Side-chain preferences of a nanobody designed against a DUF2000 protein

The target is a DUF2000 domain-containing protein from Spirochaetota, with the sequence: MKIAIIINEVLPCGLVSNTAAVLGISLGKAFPDIVRESVYDSAGNEFVGITCLNIPILSATGEKLKEIAGKVQQDEEIFSIPFIEVAQRCRDYDSYKECLLKMPPEQVAYSGLALVGPDKKVSRYTGALPLVR

The binder is a nanobody (VHH), which starts from the sequence: EVQLVESGGGLVQAGGSLRLSCVASGINISNHYMAWYRQPPGNERDWVATISAVGTRYADSVKGRFTVSRDNAKNTLYLQMNSLEPEDTATYYCWDLLTDIWGQGTLVTVSS

The two are predicted to dock like this:
Amino acid sequence: MKIAIIINEVLPCGLVSNTAAVLGISLGKAFPDIVRESVYDSAGNEFVGITCLNIPILSATGEKLKEIAGKVQQDEEIFSIPFIEVAQRCRDYDSYKECLLKMPPEQVAYSGLALVGPDKKVSRYTGALPLVR
Amino acid sequence: EVQLVESGGGLVQAGGSLRLSCVASGINISNHYMAWYRQPPGNERDWVATISAVGTRYADSVKGRFTVSRDNAKNTLYLQMNSLEPEDTATYYCWDLLTDIWGQGTLVTVSS
């Protein structure tokens, strides 16, 4: 199993960070077993569990993000989580729902996309993409 | 060792019903992203249904007739197949995304 997060190259640093955090939360809900047990230091202090998985944060154009999102939608071995630009601008989730319901598919702009699947399949979609700088 | 073992296949008349089971061992499949696939005789493997922590999805050809479910206490994935048609004749496989492991398959034959 491989996880990758792809972020729109035009986003400023704060929105890159927000996009990665939001996608990470949805990943944790969909795959709760990727979060491991608590760990302890030599004094017995608890550090709450985190994921042990490598999650590369990759960069792509908005056009490339939309292309990948369309391809993975047809690939039932890939689980994907889209994070669209309008979701970042909405005040609350109910506003986001209303905006998206009215939005033609061609107007959907991606801020990011998380992919989960077999290693080879995820690599086919992501292998040419650079890391976010 | 992680294994997936399908069972419940057999011969059934058109319009009939079957329930397939996929018993997992060596892992706990609660909340796993898992799917049923089928391979008709002489054809490629086709996606049938998916279950995850967040919901279920079905191929158009089986919507309303097939139901995927999971019993966490028995560590078992199910496929309930109703209103079976001859075109449903295939070997049925379960698959787990986390391990990328496939079962050995169970044969379903639907006669007219």
């Amino acid at each position: 199993m491989k996880i990758a997060i792809i972020i729109n190259e035009v986003l400023p640093c704060g929105l890159v960070s927000n996009t990665a955090a939001v996608l990470g939360i949805s990943l944790g809900k969909a795959f709760p077993d990727i979060v491991r047990e608590s760990v302890y230091d030599s004094a017995g202090n608890e550090f709450v569990g985190i994921t042990c998985l490598n999650i590369p944060i990759l960069s792509a154009t908005g056009e490339k993000l939309k292309e990948i999102a369309g391809k993975v939608q047809q690939d039932e071995e890939i689980f994907s989580i889209p994070f669209i630009e309008v979701a970042q601008r909405c005040r609350d989730y109910d506003s986001y729902k209303e905006c998206l319901l009215k939005m033609p598919p061609e107007q959907v702009a991606y801020s990011g996309l998380a992919l989960v699947g077999p290693d080879k399949k995820v690599s086919r979609y992501t292998g040419a993409l650079p890391l976010v700088r | 060792e992680v294994q997936l073992v399908e069972s419940g296949g057999g011969l059934v008349q058109a319009g009939g019903s079957l329930r397939l089971s996929c018993v997992a061992s060596g892992i706990n499949i609660s909340n796993h992203y898992m799917a049923w696939y089928r391979q008709p005789p002489g054809n490629e493997r086709d996606w049938v249904a998916t279950i995850s922590a967040v919901g279920t999805r079905y191929a158009d050809s089986v919507k309303g007739r097939f139901t995927v479910s999971r019993d966490n206490a028995k560590n078992t994935l199910y496929l309930q197949m109703n209103s079976l048609e001859p075109e449903d004749t295939a070997t049925y496989y379960c698959w787990d995304l986390l391990t990328d492991i496939w079962g050995q398959g169970t044969l379903v034959t639907v006669s007219s």

The site on the target comprises helical residues K29, A30, P32 and D33, strand residues F79, V116 and G117, and loop residues M1, F31, E76, E77 and P118. Both chains are numbered sequentially, without an antibody numbering scheme. Every structure here is predicted, and every binding outcome is inferred from such structures rather than measured. Each mutant is made from, and compared with, the best design so far, called the template. The initial template is the starting nanobody, which cannot be placed on the target with confidence.

The first mutant carries V54I, which adds a methylene group to a branched side chain in CDR2. The substitution is predicted to be neutral and is not retained. Neither valine nor isoleucine can be assigned reliable contacts at this stage.

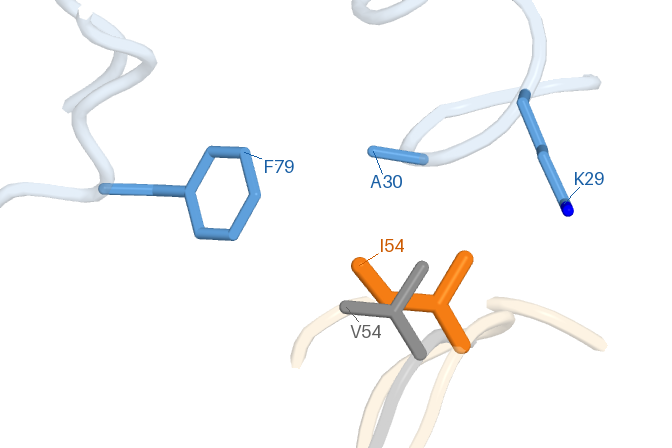
Close-up of V54I with target K29, A30 and F79, showing the old side chain in gray, the new one in orange and target residues in blue. Throughout, dashed lines are the polar contacts of just the one model drawn; only those that persist from model to model count as bonds in the text.

R57I, also in CDR2, exchanges a long cationic side chain for a branched hydrophobic one. The calculation disfavors it. Loss of the charge may matter, but with both poses uncertain, no particular contact accounts for the result.

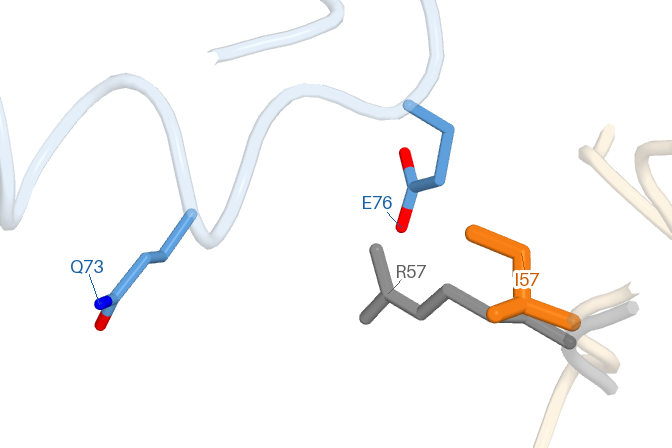
R57I, shown with target Q73 and E76.

In CDR3, L97F puts an aromatic ring in place of a leucine whose partners are undefined. This is predicted to be deleterious. The mutant also lacks a dependable pose, so a poor fit of the larger, stiffer side chain is only a conjecture.

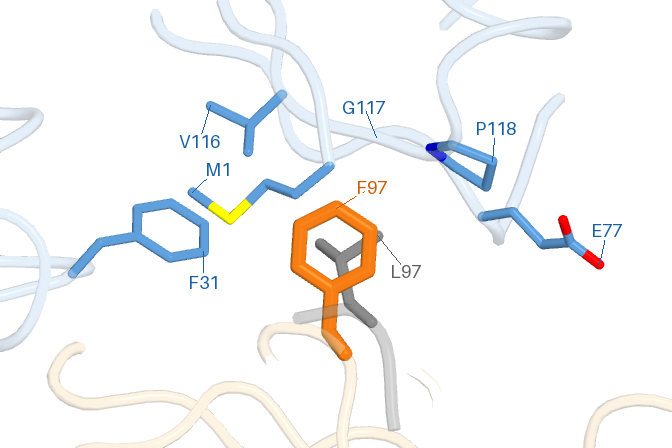
L97F, shown with target M1, F31, E77, V116, G117 and P118.

The next mutant combines R57G and L97R, removing a positive charge from CDR2 and introducing one in CDR3. The pair is disfavored by the calculation. Placement remains uncertain, and the effects of the two substitutions cannot be separated.

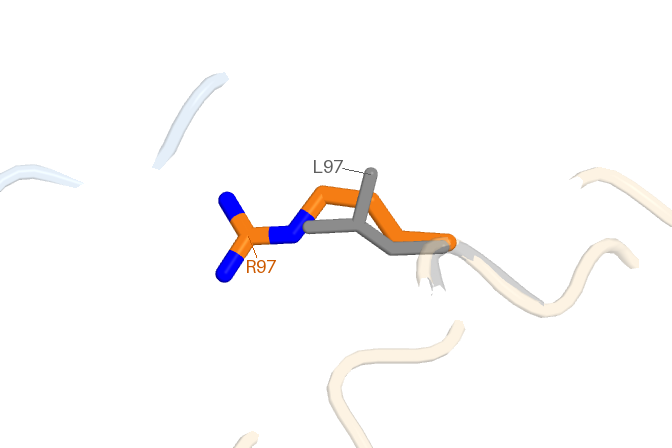
L97R, with the old binder laid onto the new pose and no target residue near enough to draw.

L97F is then paired with L98I, altering adjacent CDR3 leucines while keeping both positions hydrophobic. The combination is predicted to be deleterious, and no reliable interface emerges. Since L97F is disfavored alone, the result says little about isoleucine at position 98.

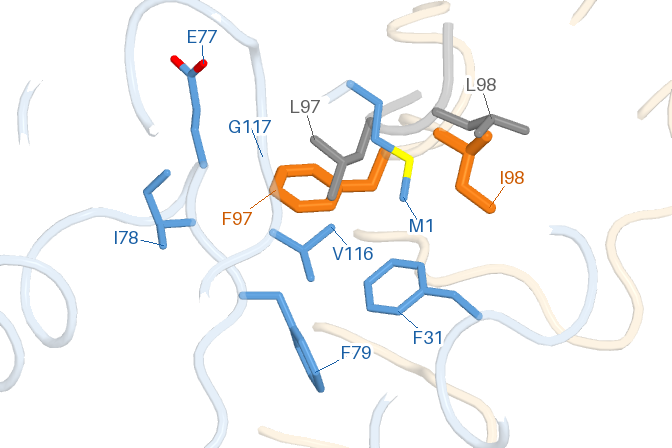
L97F and L98I, shown with target M1, F31, E77, I78, F79, V116 and G117.

R57K keeps the positive charge in CDR2 but trades the guanidinium group, whose contacts are unresolved, for a compact amine. It is favored by the calculation, and the mutant becomes the template. The nanobody now adopts a confident pose in which its K57 forms a salt bridge with target E76. Arginine carries the same charge, so the advantage probably lies in how the shorter lysine fits against the carboxylate.

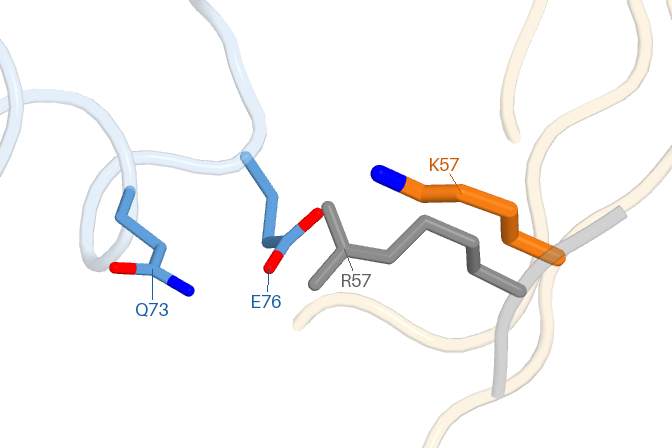
R57K, shown with target Q73 and E76.

S30P places a proline in CDR1, where the serine only grazes target D33. The prediction is essentially unchanged, and serine stays. Proline makes the same marginal contact, which suggests that restricting the backbone at this edge of the interface offers little.

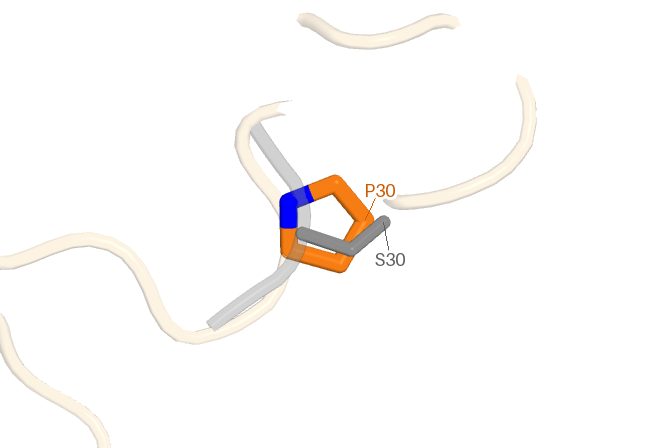
S30P, with no target residue near enough to draw.

The neighboring CDR1 residue, N31, rests against target P32, and N31R makes it longer and positively charged. This substitution is predicted to be neutral and is set aside. Arginine still lies on P32 but forms no salt bridge with the adjacent target D33, so its charge appears to go unused.

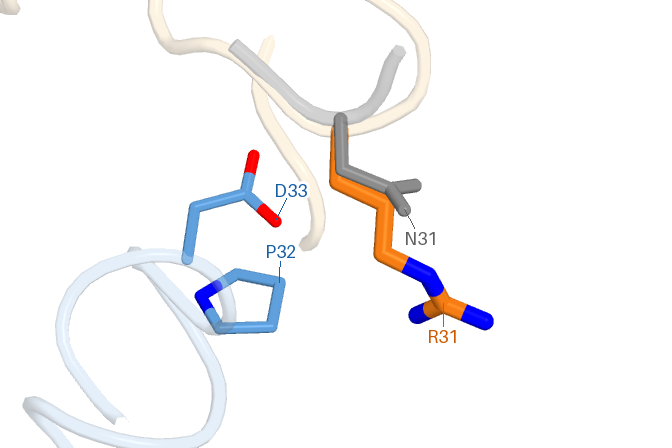
N31R, shown with target P32 and D33.

L98D introduces a carboxylate where the CDR3 leucine contacts target M1. The calculation strongly disfavors it, and the pose is no longer reliable. A likely reason is that aspartate offers less nonpolar surface and is costly to strip of water beside a methionine side chain.

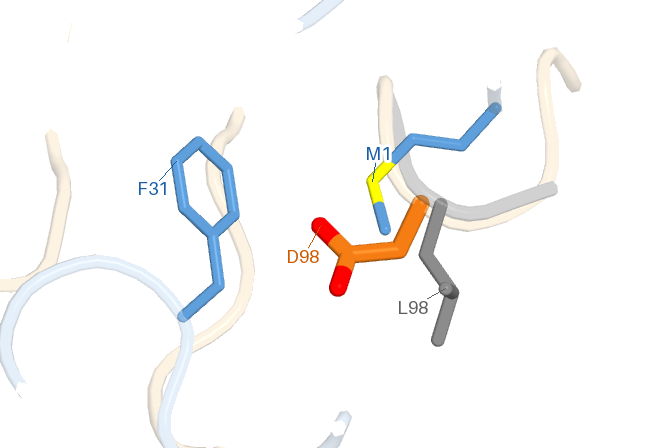
L98D, with the mutant laid onto the earlier design's pose beside target M1 and F31.

Binder Y33, in CDR1, lies against the aromatic target residues F31 and F79, and Y33W enlarges its ring system. The substitution is predicted to be deleterious. Confidence in the pose is lost, perhaps because the indole is too broad for the space these phenylalanines leave.

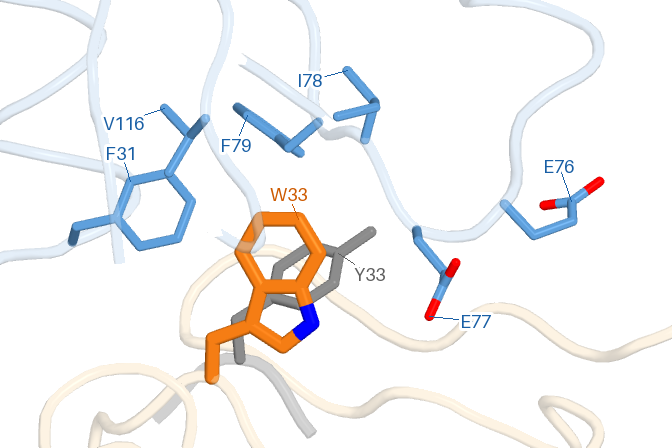
Y33W, shown with target F31, E76, E77, I78, F79 and V116.

Y33N and L97Q together put polar amides in CDR1 and CDR3. In the template, the tyrosine meets target F31 and F79, while the leucine sits among target M1, F31, G117 and P118. This mutant is strongly disfavored by the calculation and cannot be placed reliably. Amides are plausibly poor partners for so nonpolar a surface, although neither substitution can be blamed individually.

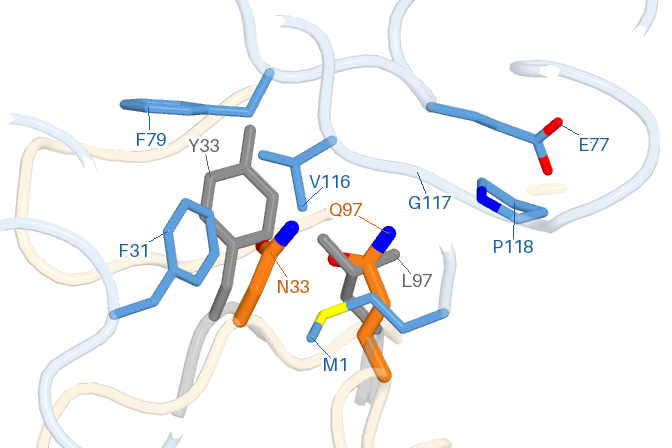
L97Q and Y33N, shown with target M1, F31, E77, F79, V116, G117 and P118.

L98H replaces the CDR3 leucine that touches target M1 with a small, polar aromatic residue. It is predicted to be strongly beneficial and joins K57 in the template. Histidine keeps the contact with M1 and also reaches target F31. Elsewhere, binder L97 gains contact with target V116, binder D100 comes close to the like-charged target E77, and binder H32 loses a hydrogen bond to target D33. The added packing, possibly helped by the flat imidazole ring, appears to outweigh these polar costs.

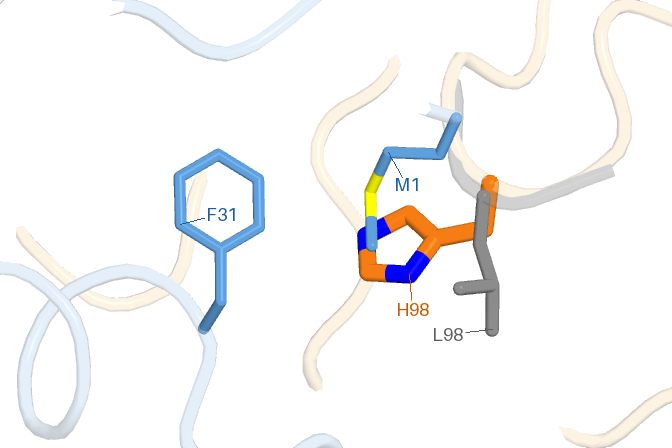
L98H, shown with target M1 and F31.

The next mutant joins Y33F in CDR1 with V54I in CDR2. The tyrosine contacts target F31 and F79, and the valine contacts target K29, A30 and F79. The calculation favors the pair, and both substitutions enter the template. Each new residue keeps the partners of the old one, while binder N31 gains packing against target D33 and binder L97 loses its contact with target V116. Removing a hydroxyl beside two phenylalanines could ease burial, but this mutant alone cannot apportion the gain.

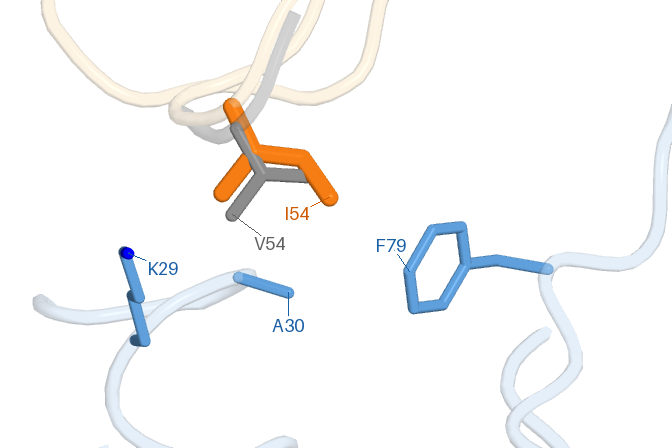
V54I, shown with target K29, A30 and F79.

I54V restores the smaller CDR2 residue where isoleucine meets target K29, A30 and F79, leaving binder F33 in place. The reversion is predicted to be neutral, so the template keeps isoleucine. Valine reaches the same target residues, and the extra methylene seems dispensable. This points to Y33F as the source of the preceding gain.

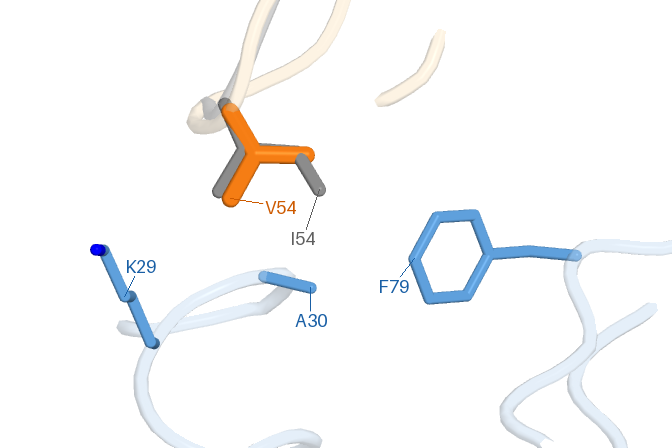
I54V, shown with target K29, A30 and F79.

W95L and L97D both alter CDR3, where the tryptophan lies against target E77 and P118 and the leucine against target M1, F31, G117 and P118. Together they are predicted to be highly deleterious. No trustworthy pose remains. Loss of the broad indole surface and placement of a charge in a nonpolar patch are both plausible causes, and their shares are unknown.

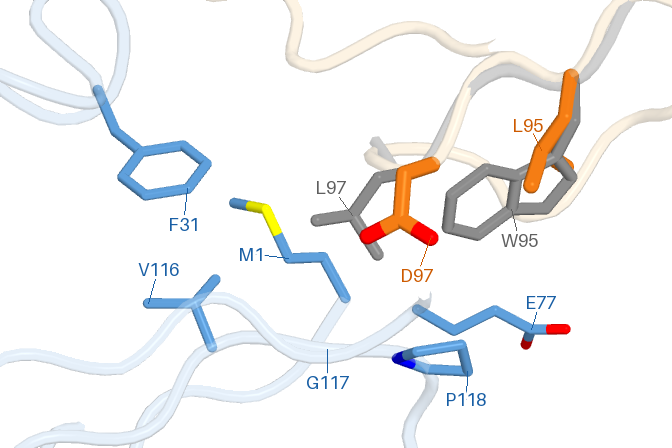
L97D and W95L, with the mutant laid onto the earlier design's pose beside target M1, F31, E77, V116, G117 and P118.

H98F exchanges the CDR3 imidazole, which contacts target M1 and F31, for a larger and wholly nonpolar ring. The calculation disfavors the exchange. Phenylalanine retains M1 but loses F31, leaving the same contact that leucine makes at this position. Aromaticity alone therefore seems insufficient, and the size or polarity of histidine may be what lets it meet both residues.

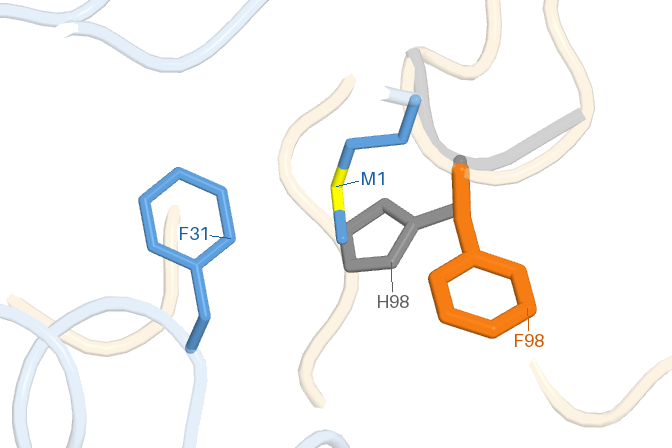
H98F, shown with target M1 and F31.

D100N removes the charge from a CDR3 residue that rests on target P118, with little change in shape. Its predicted effect is neutral, and aspartate is retained. Asparagine makes the same contact, suggesting that any repulsion between binder D100 and target E77 costs little.

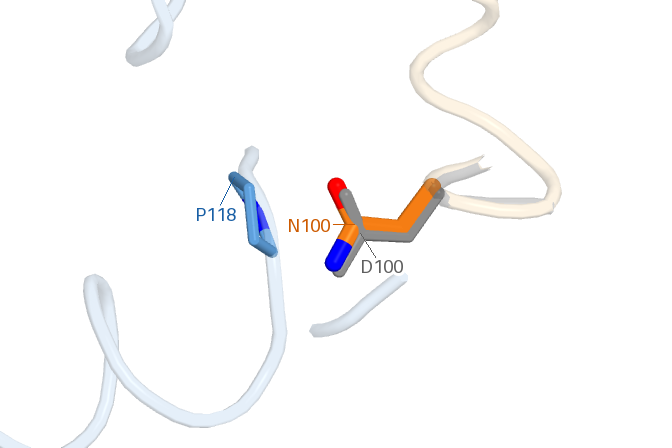
D100N, shown with target P118.

The best design overall carries Y33F, V54I, R57K and L98H. It is strongly favored by the calculation over the starting nanobody and has a confidently predicted interface. Its sequence is: EVQLVESGGGLVQAGGSLRLSCVASGINISNHFMAWYRQPPGNERDWVATISAIGTKYADSVKGRFTVSRDNAKNTLYLQMNSLEPEDTATYYCWDLHTDIWGQGTLVTVSS

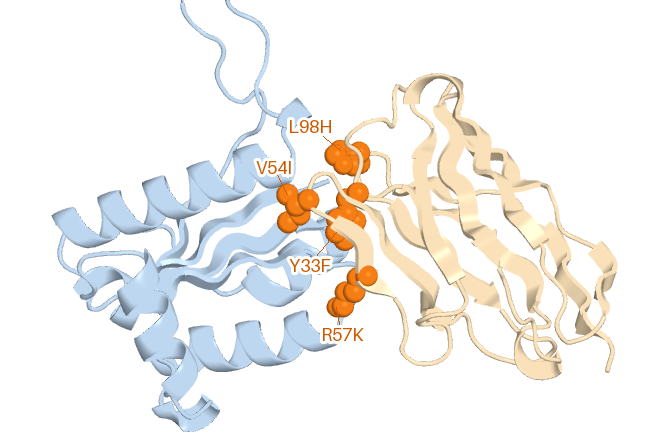
The whole final complex, with the target in pale blue, the binder in pale orange and side chains that differ from the start as orange spheres.

The predictions favor a binder that covers the nonpolar surface around target M1, F31, F79 and P118 with side chains of closely matched size. Binder position 33 does best with phenylalanine, against target F31 and F79. Leucine at position 97 spans target M1, F31, G117 and P118, and every mutant that replaces it is disfavored. At position 98, histidine reaches both target M1 and F31 and is preferred to leucine, phenylalanine and aspartate. Beside this patch, position 57 favors lysine, paired with target E76, over arginine or isoleucine.

The modelled interface also includes binder W95 against target E77 and P118, framework W47 against target E76, and binder A53 against target P32, although none is tested individually. Other binder positions are more permissive: 54 accepts valine or isoleucine, 30 serine or proline, and 100 aspartate or asparagine. Binder N31 hydrogen-bonds to target D33 in the final design, yet arginine is tolerated there in an earlier template. The predictions argue against larger rings at positions 33 and 98, phenylalanine at 97 and, most strongly, a carboxylate at 98 or paired substitutions that make position 97 polar while removing the aromatic side chain at 33 or 95.